Biochemist: The target is an HMA domain-containing protein from Bacteroidota: MKLASFIAVLFFGLFTTSSTFAQTTAPSAIKYETIKVWGNCGMCKETIEGAAKKAGASTADWNEESKELKVSYPVKKTSSEKIQKKIAKSGYDTKDFIASDKAYNALHGCCKYDRKDAAVN

The starting nanobody, numbered sequentially along its chain, is: QVQLVESGGGLVQAGDSLRLSCAASGRTFSTYTMGWFRQALGKEREFVAVIDWLDGDTYYTDSVKGRFTISRDNAKNTVYLQMNSLKPEDTAVYYCARTRRWVDEPPTDEAQYHYWGQGTQVTVSS

Predicted structure:
Amino acid sequence: MKLASFIAVLFFGLFTTSSTFAQTTAPSAIKYETIKVWGNCGMCKETIEGAAKKAGASTADWNEESKELKVSYPVKKTSSEKIQKKIAKSGYDTKDFIASDKAYNALHGCCKYDRKDAAVN
Amino acid sequence: QVQLVESGGGLVQAGDSLRLSCAASGRTFSTYTMGWFRQALGKEREFVAVIDWLDGDTYYTDSVKGRFTISRDNAKNTVYLQMNSLKPEDTAVYYCARTRRWVDEPPTDEAQYHYWGQGTQVTVSS
Repeated sequence: MKLASFIAVLFFGLFTTSSTFAQTTAPSAIKYETIKVWGNCGMCKETIEGAAKKAGASTADWNEESKELKVSYPVKKTSSEKIQKKIAKSGYDTKDFIASDKAYNALHGCCKYDRKDAAVN
Repeated sequence: QVQLVESGGGLVQAGDSLRLSCAASGRTFSTYTMGWFRQALGKEREFVAVIDWLDGDTYYTDSVKGRFTISRDNAKNTVYLQMNSLKPEDTAVYYCARTRRWVDEPPTDEAQYHYWGQGTQVTVSS
């Protein structure tokens, strides 16, 4: 009878420690996303990626030929919206945001992408 | 493809109210901006009002401030223009239009808009 009580106590203690696995298995989720960002050159790449990181992206890689920004970010820290707004404030149209004319016109000449191709389908 | 259809225009008397509707098809409103423009006979098309769908920010041309209200209904995929205290100078064809969401400065230039409705006539008699 005493040995069964010790086993029951140990088993109950293991159940209480098992709840800690649920706590350790719920970290901040990382989202991977590809976002269209208009731009033309290597100078655009540094500015676009820098803006994404300042908005909370963990990684940011913009491809000049495809106009695709690949980002990863913790969903509790930031969002696609916050990342895109920060990029658009720098003068670069994104999938969901249009930059102001002031910010666009302030870009270097090589960075002034063609805004007529900004289809939103 | 996005299609925009305006409705609710008509003939009213000065001081009356009218509500325009713009139904959108094809895409949700959650990722873009909707605006209203108008064109009086013999004049250029001019900006009236704009709303950011997600955060609800609005902007109005000076001549309609306090009289017109732009709003949205996500469930119906529809944007409204409530026009109060109508004046004869509000007589125009009213167009709804769509563009992406803005940062810093609202998009008041028609060249910034990618999709347009066919228009609905509003006539305000003295």

Structural biologist: All structures and binding outcomes here are computed rather than measured.

Biochemist: How does a candidate with Thr33Asp and Gln112Asn fare?

Structural biologist: Thr33 in CDR1 has no steady target contact, while Gln112 in CDR3 rests on target Ile98. The pair is strongly disfavored by the calculation, so the starting design remains the incumbent. No reliable binding pose emerges, and I cannot separate the substitutions' effects.

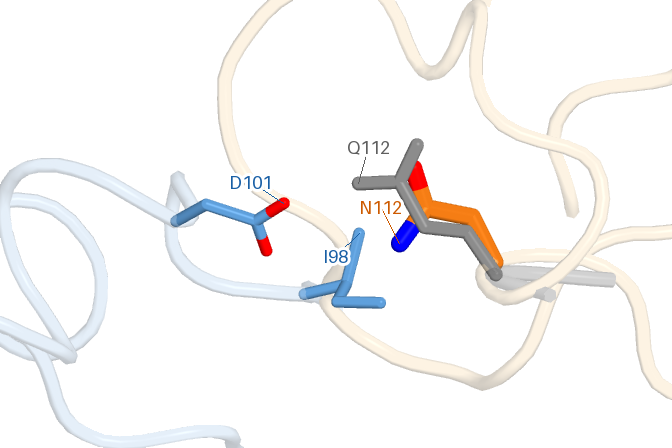
Gln112Asn overlaid on the incumbent's pose near target Ile98 and Asp101, with the old side chain gray, the new one orange and target residues blue. Each close-up shows one of several predicted models, with close polar atoms joined by dashes; the description keeps to bonds found in a majority of the models.

Biochemist: What about Asp109Asn?

Structural biologist: Asp109 in CDR3 makes no consistent contact. This candidate is predicted to bind better and becomes the incumbent. Asn109 packs against target Asp101 and hydrogen-bonds to it. An amide can donate a hydrogen bond where a carboxylate would be repelled, which probably explains the gain.

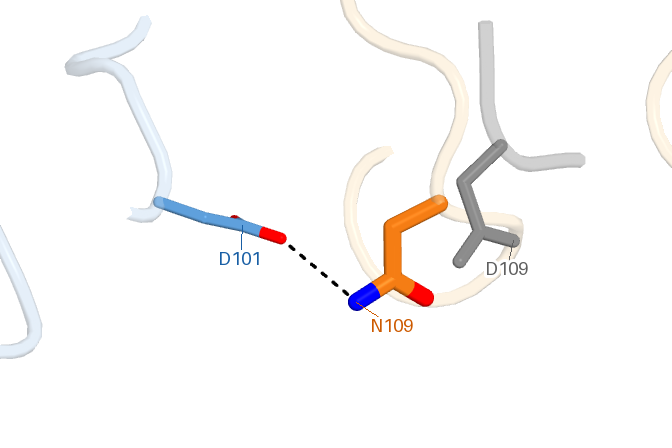
Asp109Asn beside target Asp101.

Biochemist: And Trp102Arg with Val103Pro?

Structural biologist: In CDR3, Trp102 grazes target Phe97 and Ile98, while Val103 nestles against target Lys85, Ala88, Lys89 and Phe97. Predicted binding is far worse, with no dependable pose. Proline could distort the loop and spoil valine's fit, but the loss of tryptophan may matter too.

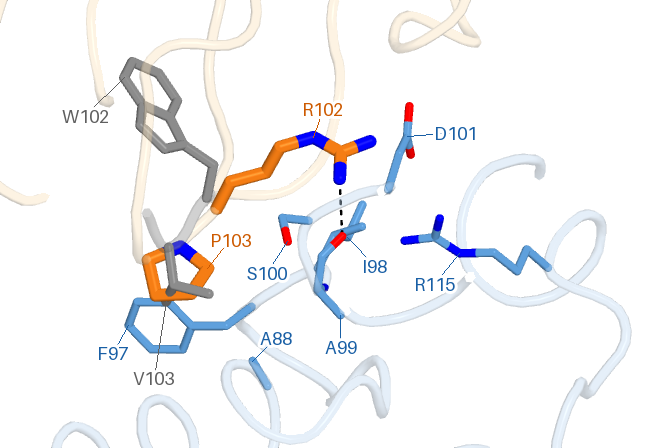
Val103Pro and Trp102Arg with target Ala88, Phe97, Ile98 and nearby residues.

Biochemist: What does Trp102Met do alone?

Structural biologist: It replaces the ring that brushes target Phe97 and Ile98. The calculation strongly disfavors it and finds no convincing pose. Such light contacts don't explain that; perhaps tryptophan supports the loop's own shape.

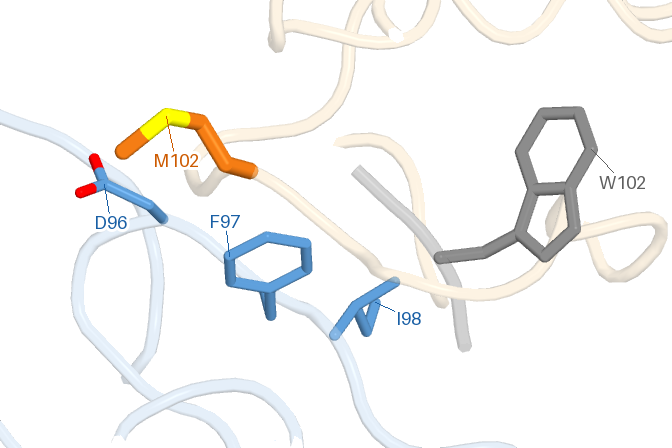
Trp102Met overlaid on the incumbent's pose near target Asp96, Phe97 and Ile98.

Biochemist: How about Arg101Ser?

Structural biologist: The binder's Arg101, in CDR3, forms a salt bridge with target Glu81, lies against target Phe97, and makes backbone-to-backbone hydrogen bonds with target Asp96 and Ile98. The candidate is predicted to bind much worse and has no trustworthy pose. Serine retains the backbone groups, so the missing length or charge is the likely cause.

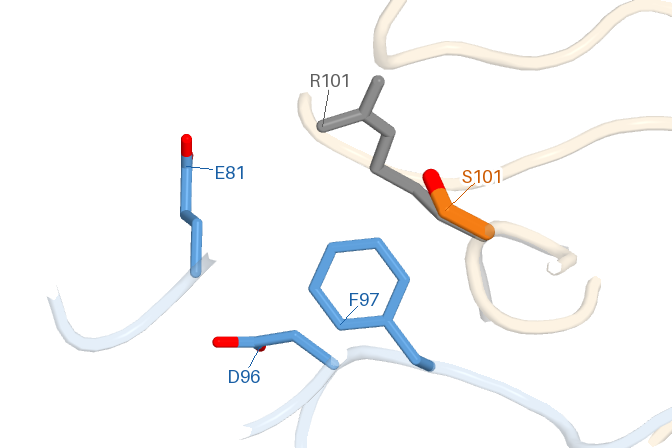
Arg101Ser with target Glu81, Asp96 and Phe97.

Biochemist: What happens with Arg100Ile, Arg101Tyr and Asp104Asn together?

Structural biologist: All lie in CDR3. Arg100 pairs with target Asp93, hydrogen-bonds to the backbone of target Thr94 and Ala118, and packs along target Lys95 through Ile98 and Val120. Arg101 and Asp104 form salt bridges with target Glu81 and Lys89, respectively. The combination is heavily disfavored by the calculation, which settles on no clear pose. Removing those charge pairs plausibly hurts, though no single substitution can be blamed.

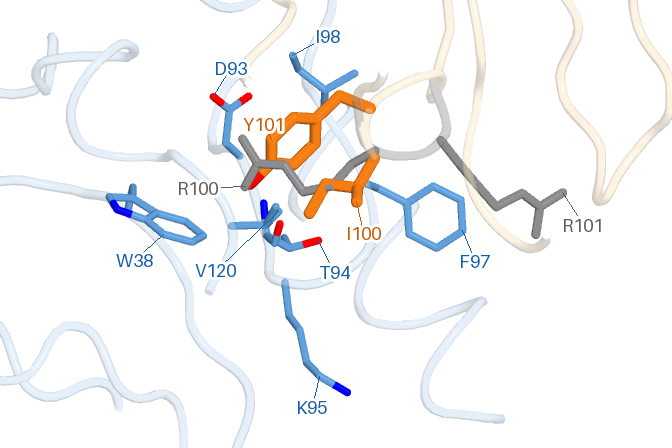
Arg100Ile and Arg101Tyr overlaid on the incumbent's pose near target Asp93, Phe97, Ile98 and their neighbors.

Biochemist: And Arg101Lys with Tyr115Arg?

Structural biologist: Arg101 reaches target Glu81, while Tyr115 in CDR3 rests on target Val120 and hydrogen-bonds to its backbone. The calculation favors this candidate, making it the incumbent. Lys101 loses the salt bridge but keeps the backbone bonds and the packing on Phe97, suggesting that serine mainly lacks length. The binder's Arg115 keeps the hydrogen bond to Val120, and its Thr99 now touches target Ile98. These contacts don't clearly account for the gain.

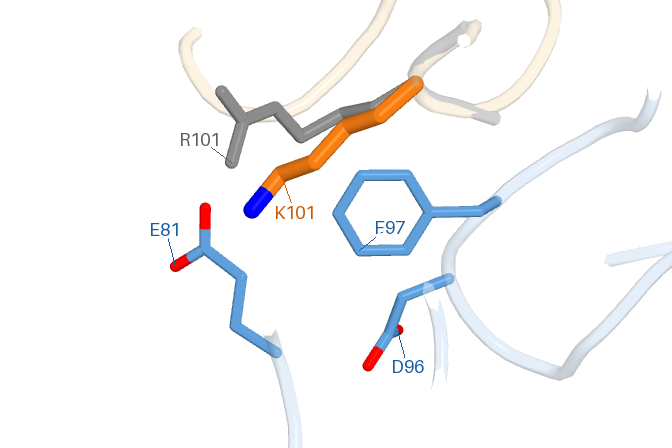
Arg101Lys with target Glu81, Asp96 and Phe97.

Biochemist: What of Tyr32Asn, Asn109Tyr and His114Trp?

Structural biologist: Tyr32 in CDR1 skims target Asn121, Asn109 hydrogen-bonds to target Asp101, and His114 in CDR3 sits against target Ala118 and Ala119. Binding is predicted to be far worse, and the pose becomes uncertain. The larger rings at 109 and 114 might crowd the interface, but their effects are not isolated.

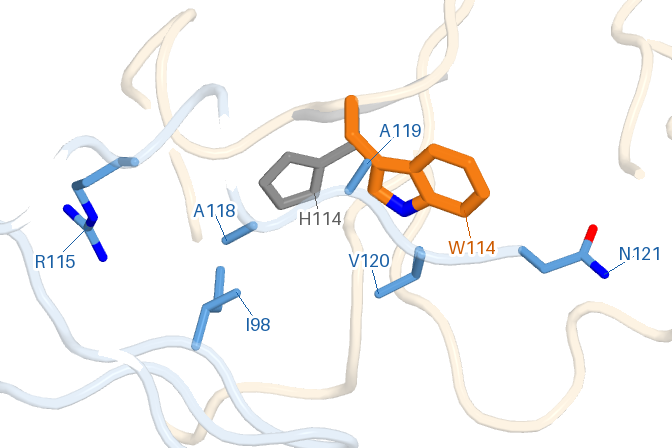
His114Trp overlaid on the incumbent's pose near target Ala118, Ala119 and surrounding residues.

Biochemist: Where do Trp53Leu, Lys101Arg and Gln112Arg lead?

Structural biologist: Trp53 in CDR2 has no steady contact, and Lys101 lies along target Asp96 to Ile98. Gln112 packs on target Ile98 and hydrogen-bonds to the backbone of target Ala99. This candidate is predicted to bind better, and all three substitutions carry forward.

Leu53 also stays clear of the target. Arg101 regains its salt bridge with Glu81, and Arg112 forms one with target Asp101, though they approach the like charges of target Lys85 and Arg115, respectively. The charge pairs may outweigh that repulsion and some lost packing by the binder's Thr99, Trp102 and Asn109, but the credit cannot be divided.

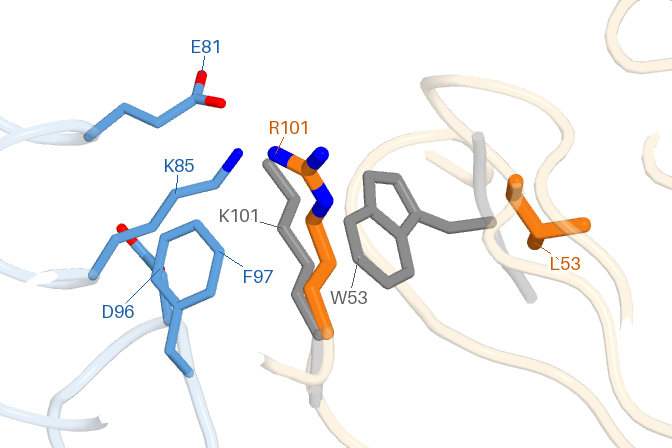
Lys101Arg and Trp53Leu, shown with target Glu81, Lys85, Asp96 and Phe97.

Biochemist: How do Asp57Ser and Arg115Tyr compare?

Structural biologist: Asp57 in CDR2 lacks a steady contact, and the binder's Arg115 now only brushes target Asn121. Predicted binding is about the same, so the incumbent stays. Ser57 makes no regular contact either, and Tyr115 packs on Asn121, apparently to little effect.

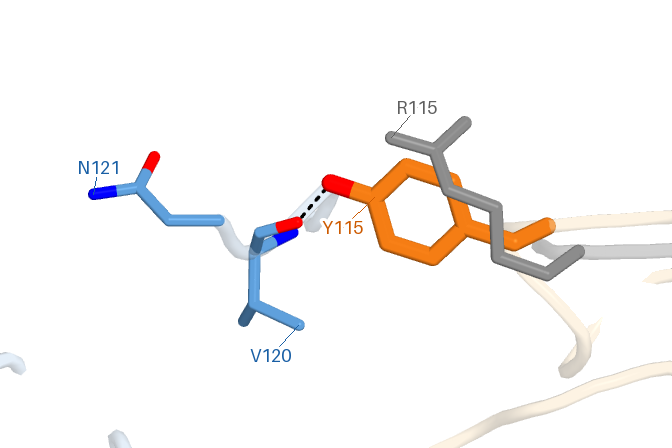
Arg115Tyr beside target Val120 and Asn121.

Biochemist: And Asp104Glu with Arg112Leu?

Structural biologist: Asp104 pairs with target Lys89, while Arg112 pairs with target Asp101 and lies against target Arg115. The pair is strongly disfavored by the calculation. Glu104 keeps its salt bridge, but Leu112 scarcely reaches the target, and the binder's Val103 loses contact with target Ala88. Losing the charge at 112 is a plausible cause, though the longer glutamate could also shift the loop.

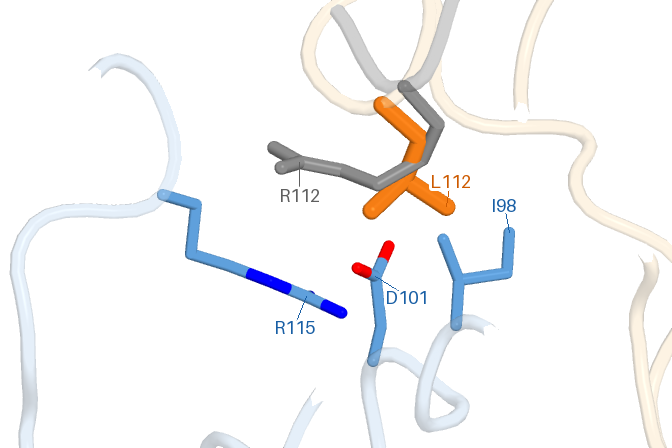
Arg112Leu with target Ile98, Asp101 and Arg115.

Biochemist: What about His114Asn with Arg115Tyr?

Structural biologist: His114 rests on target Ala119, and the binder's Arg115 grazes target Asn121. The calculation has no real preference, and the incumbent stands. Asn114 has no steady contact and Tyr115 only skims target Val120, suggesting that this end of the loop contributes little.

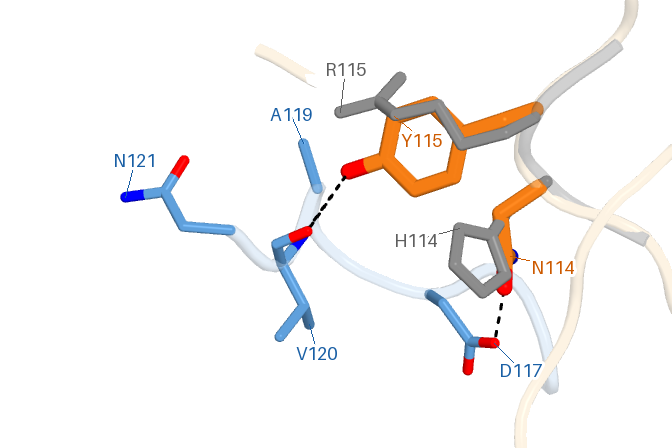
His114Asn and Arg115Tyr near target Asp117, Ala119, Val120 and Asn121.

Biochemist: And if Arg115Tyr comes with Arg112Gln?

Structural biologist: The binder's Arg115 lightly touches target Asn121, and Arg112 holds the salt bridge to target Asp101. This candidate is predicted to bind much worse. Gln112 packs on target Ile98 and hydrogen-bonds to Asp101 and the target's Ala99 backbone. Tyr115 bonds to the backbone of target Val120, while Val103 again loses target Ala88. Since Arg115Tyr is tolerated in other pairings, I suspect that glutamine's neutral bonds cannot replace the charge pair.

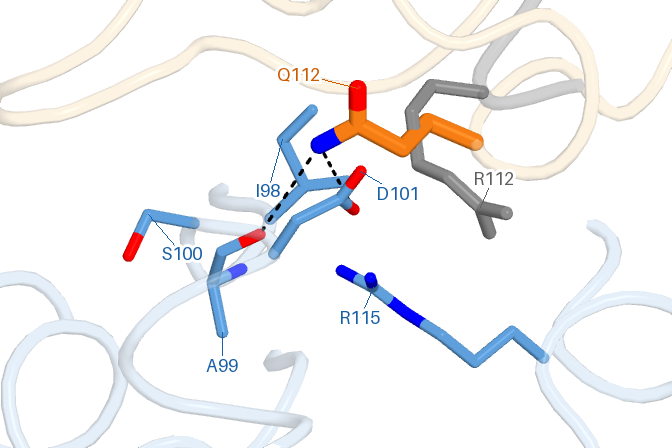
Arg112Gln with target Ile98 through Asp101 and Arg115.

Biochemist: What comes of Leu54Asn, Arg101Leu and Arg112Asn?

Structural biologist: Leu54 in CDR2 has no steady contact, while Arg101 and Arg112 pair with target Glu81 and Asp101. The calculation disfavors the set. Asn54 remains off the interface. Leu101 preserves the backbone bonds and packing on target Phe97, and Asn112 touches target Ile98 and hydrogen-bonds to Asp101. Both salt bridges disappear, however, and the binder's Arg100 and Pro107 lose contacts, any of which could contribute.

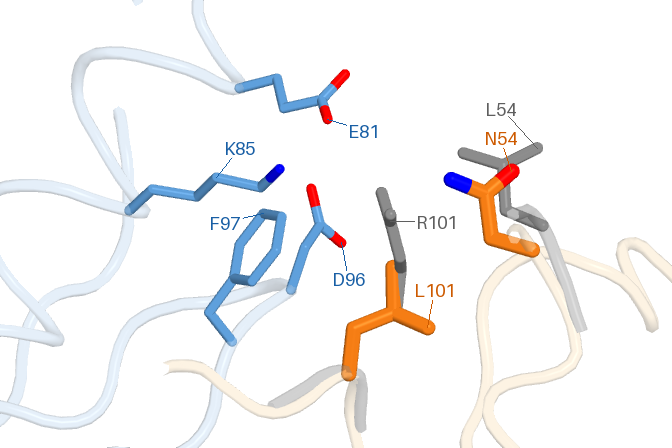
Arg101Leu and Leu54Asn, shown with target Glu81, Lys85, Asp96 and Phe97.

Biochemist: How does His114Asn fare alone?

Structural biologist: It replaces the ring resting on target Ala119. Predicted binding is essentially unchanged, so the incumbent is kept. Asn114 just brushes target Ala119 and Val120, which suggests that histidine's packing is dispensable.

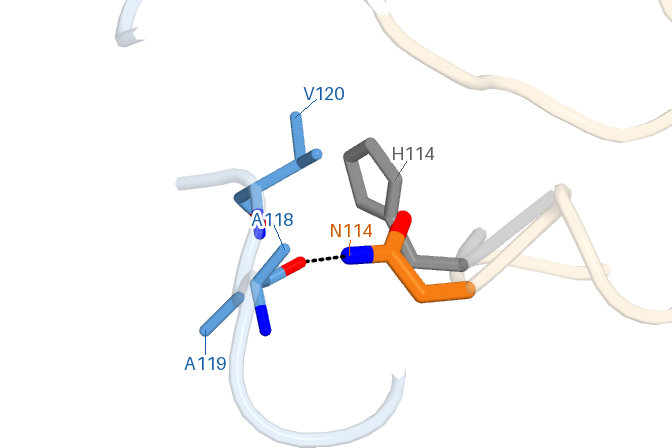
His114Asn beside target Ala118, Ala119 and Val120.

Biochemist: And Arg112Tyr?

Structural biologist: Arg112 pairs with target Asp101 and packs against target Arg115. The candidate is predicted to bind worse. Tyr112 hydrogen-bonds to both and packs against them and target Ile98, but the salt bridge is gone, as is Asn109's hydrogen bond to Asp101. As with leucine, glutamine and asparagine, a neutral side chain seems a poorer partner for this acidic spot.

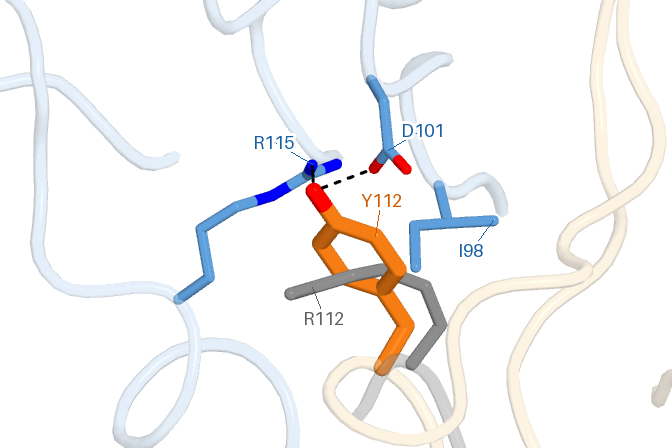
Arg112Tyr with target Ile98, Asp101 and Arg115.

Biochemist: Which design is best overall?

Structural biologist: The incumbent, carrying Trp53Leu, Asp109Asn, Gln112Arg and Tyr115Arg, has a confidently modelled interface and is predicted to bind far better than the start. Its sequence is: QVQLVESGGGLVQAGDSLRLSCAASGRTFSTYTMGWFRQALGKEREFVAVIDLLDGDTYYTDSVKGRFTISRDNAKNTVYLQMNSLKPEDTAVYYCARTRRWVDEPPTNEARYHRWGQGTQVTVSS

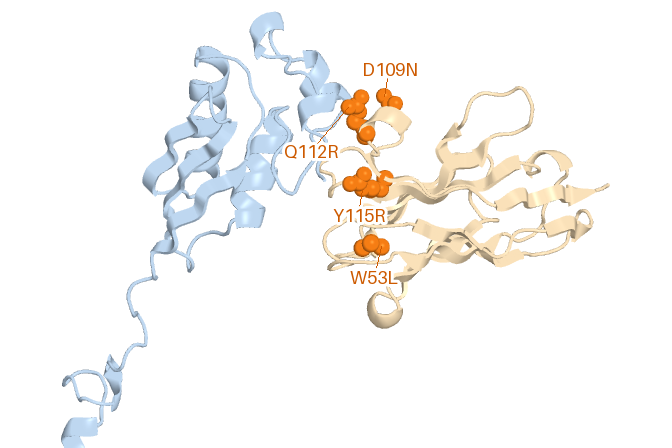
The final complex, with the target pale blue, the binder pale orange and side chains that differ from the start as orange spheres.

Biochemist: What does this target want from a binder?

Structural biologist: The predictions favor a CDR3 that runs along target Asp96 to Ile98, with complementary charges around it. In the binder, that means Arg100 facing target Asp93, a long side chain such as arginine or lysine at 101 over target Phe97, a compact hydrophobic Val103 by target Ala88, and an acid at 104 facing target Lys89. The roles of 100, 103 and 104 rest mainly on modelled contacts, since none is changed alone. Target Asp101 is best met by a neutral hydrogen-bond donor, Asn109, and a positive charge, Arg112.

The calculations argue against serine at 101, an acid at 109, neutral replacements for Arg112, and replacing Trp102 despite its scant contact. They leave more freedom at the binder's positions 114 and 115, where asparagine and tyrosine, respectively, are tolerated.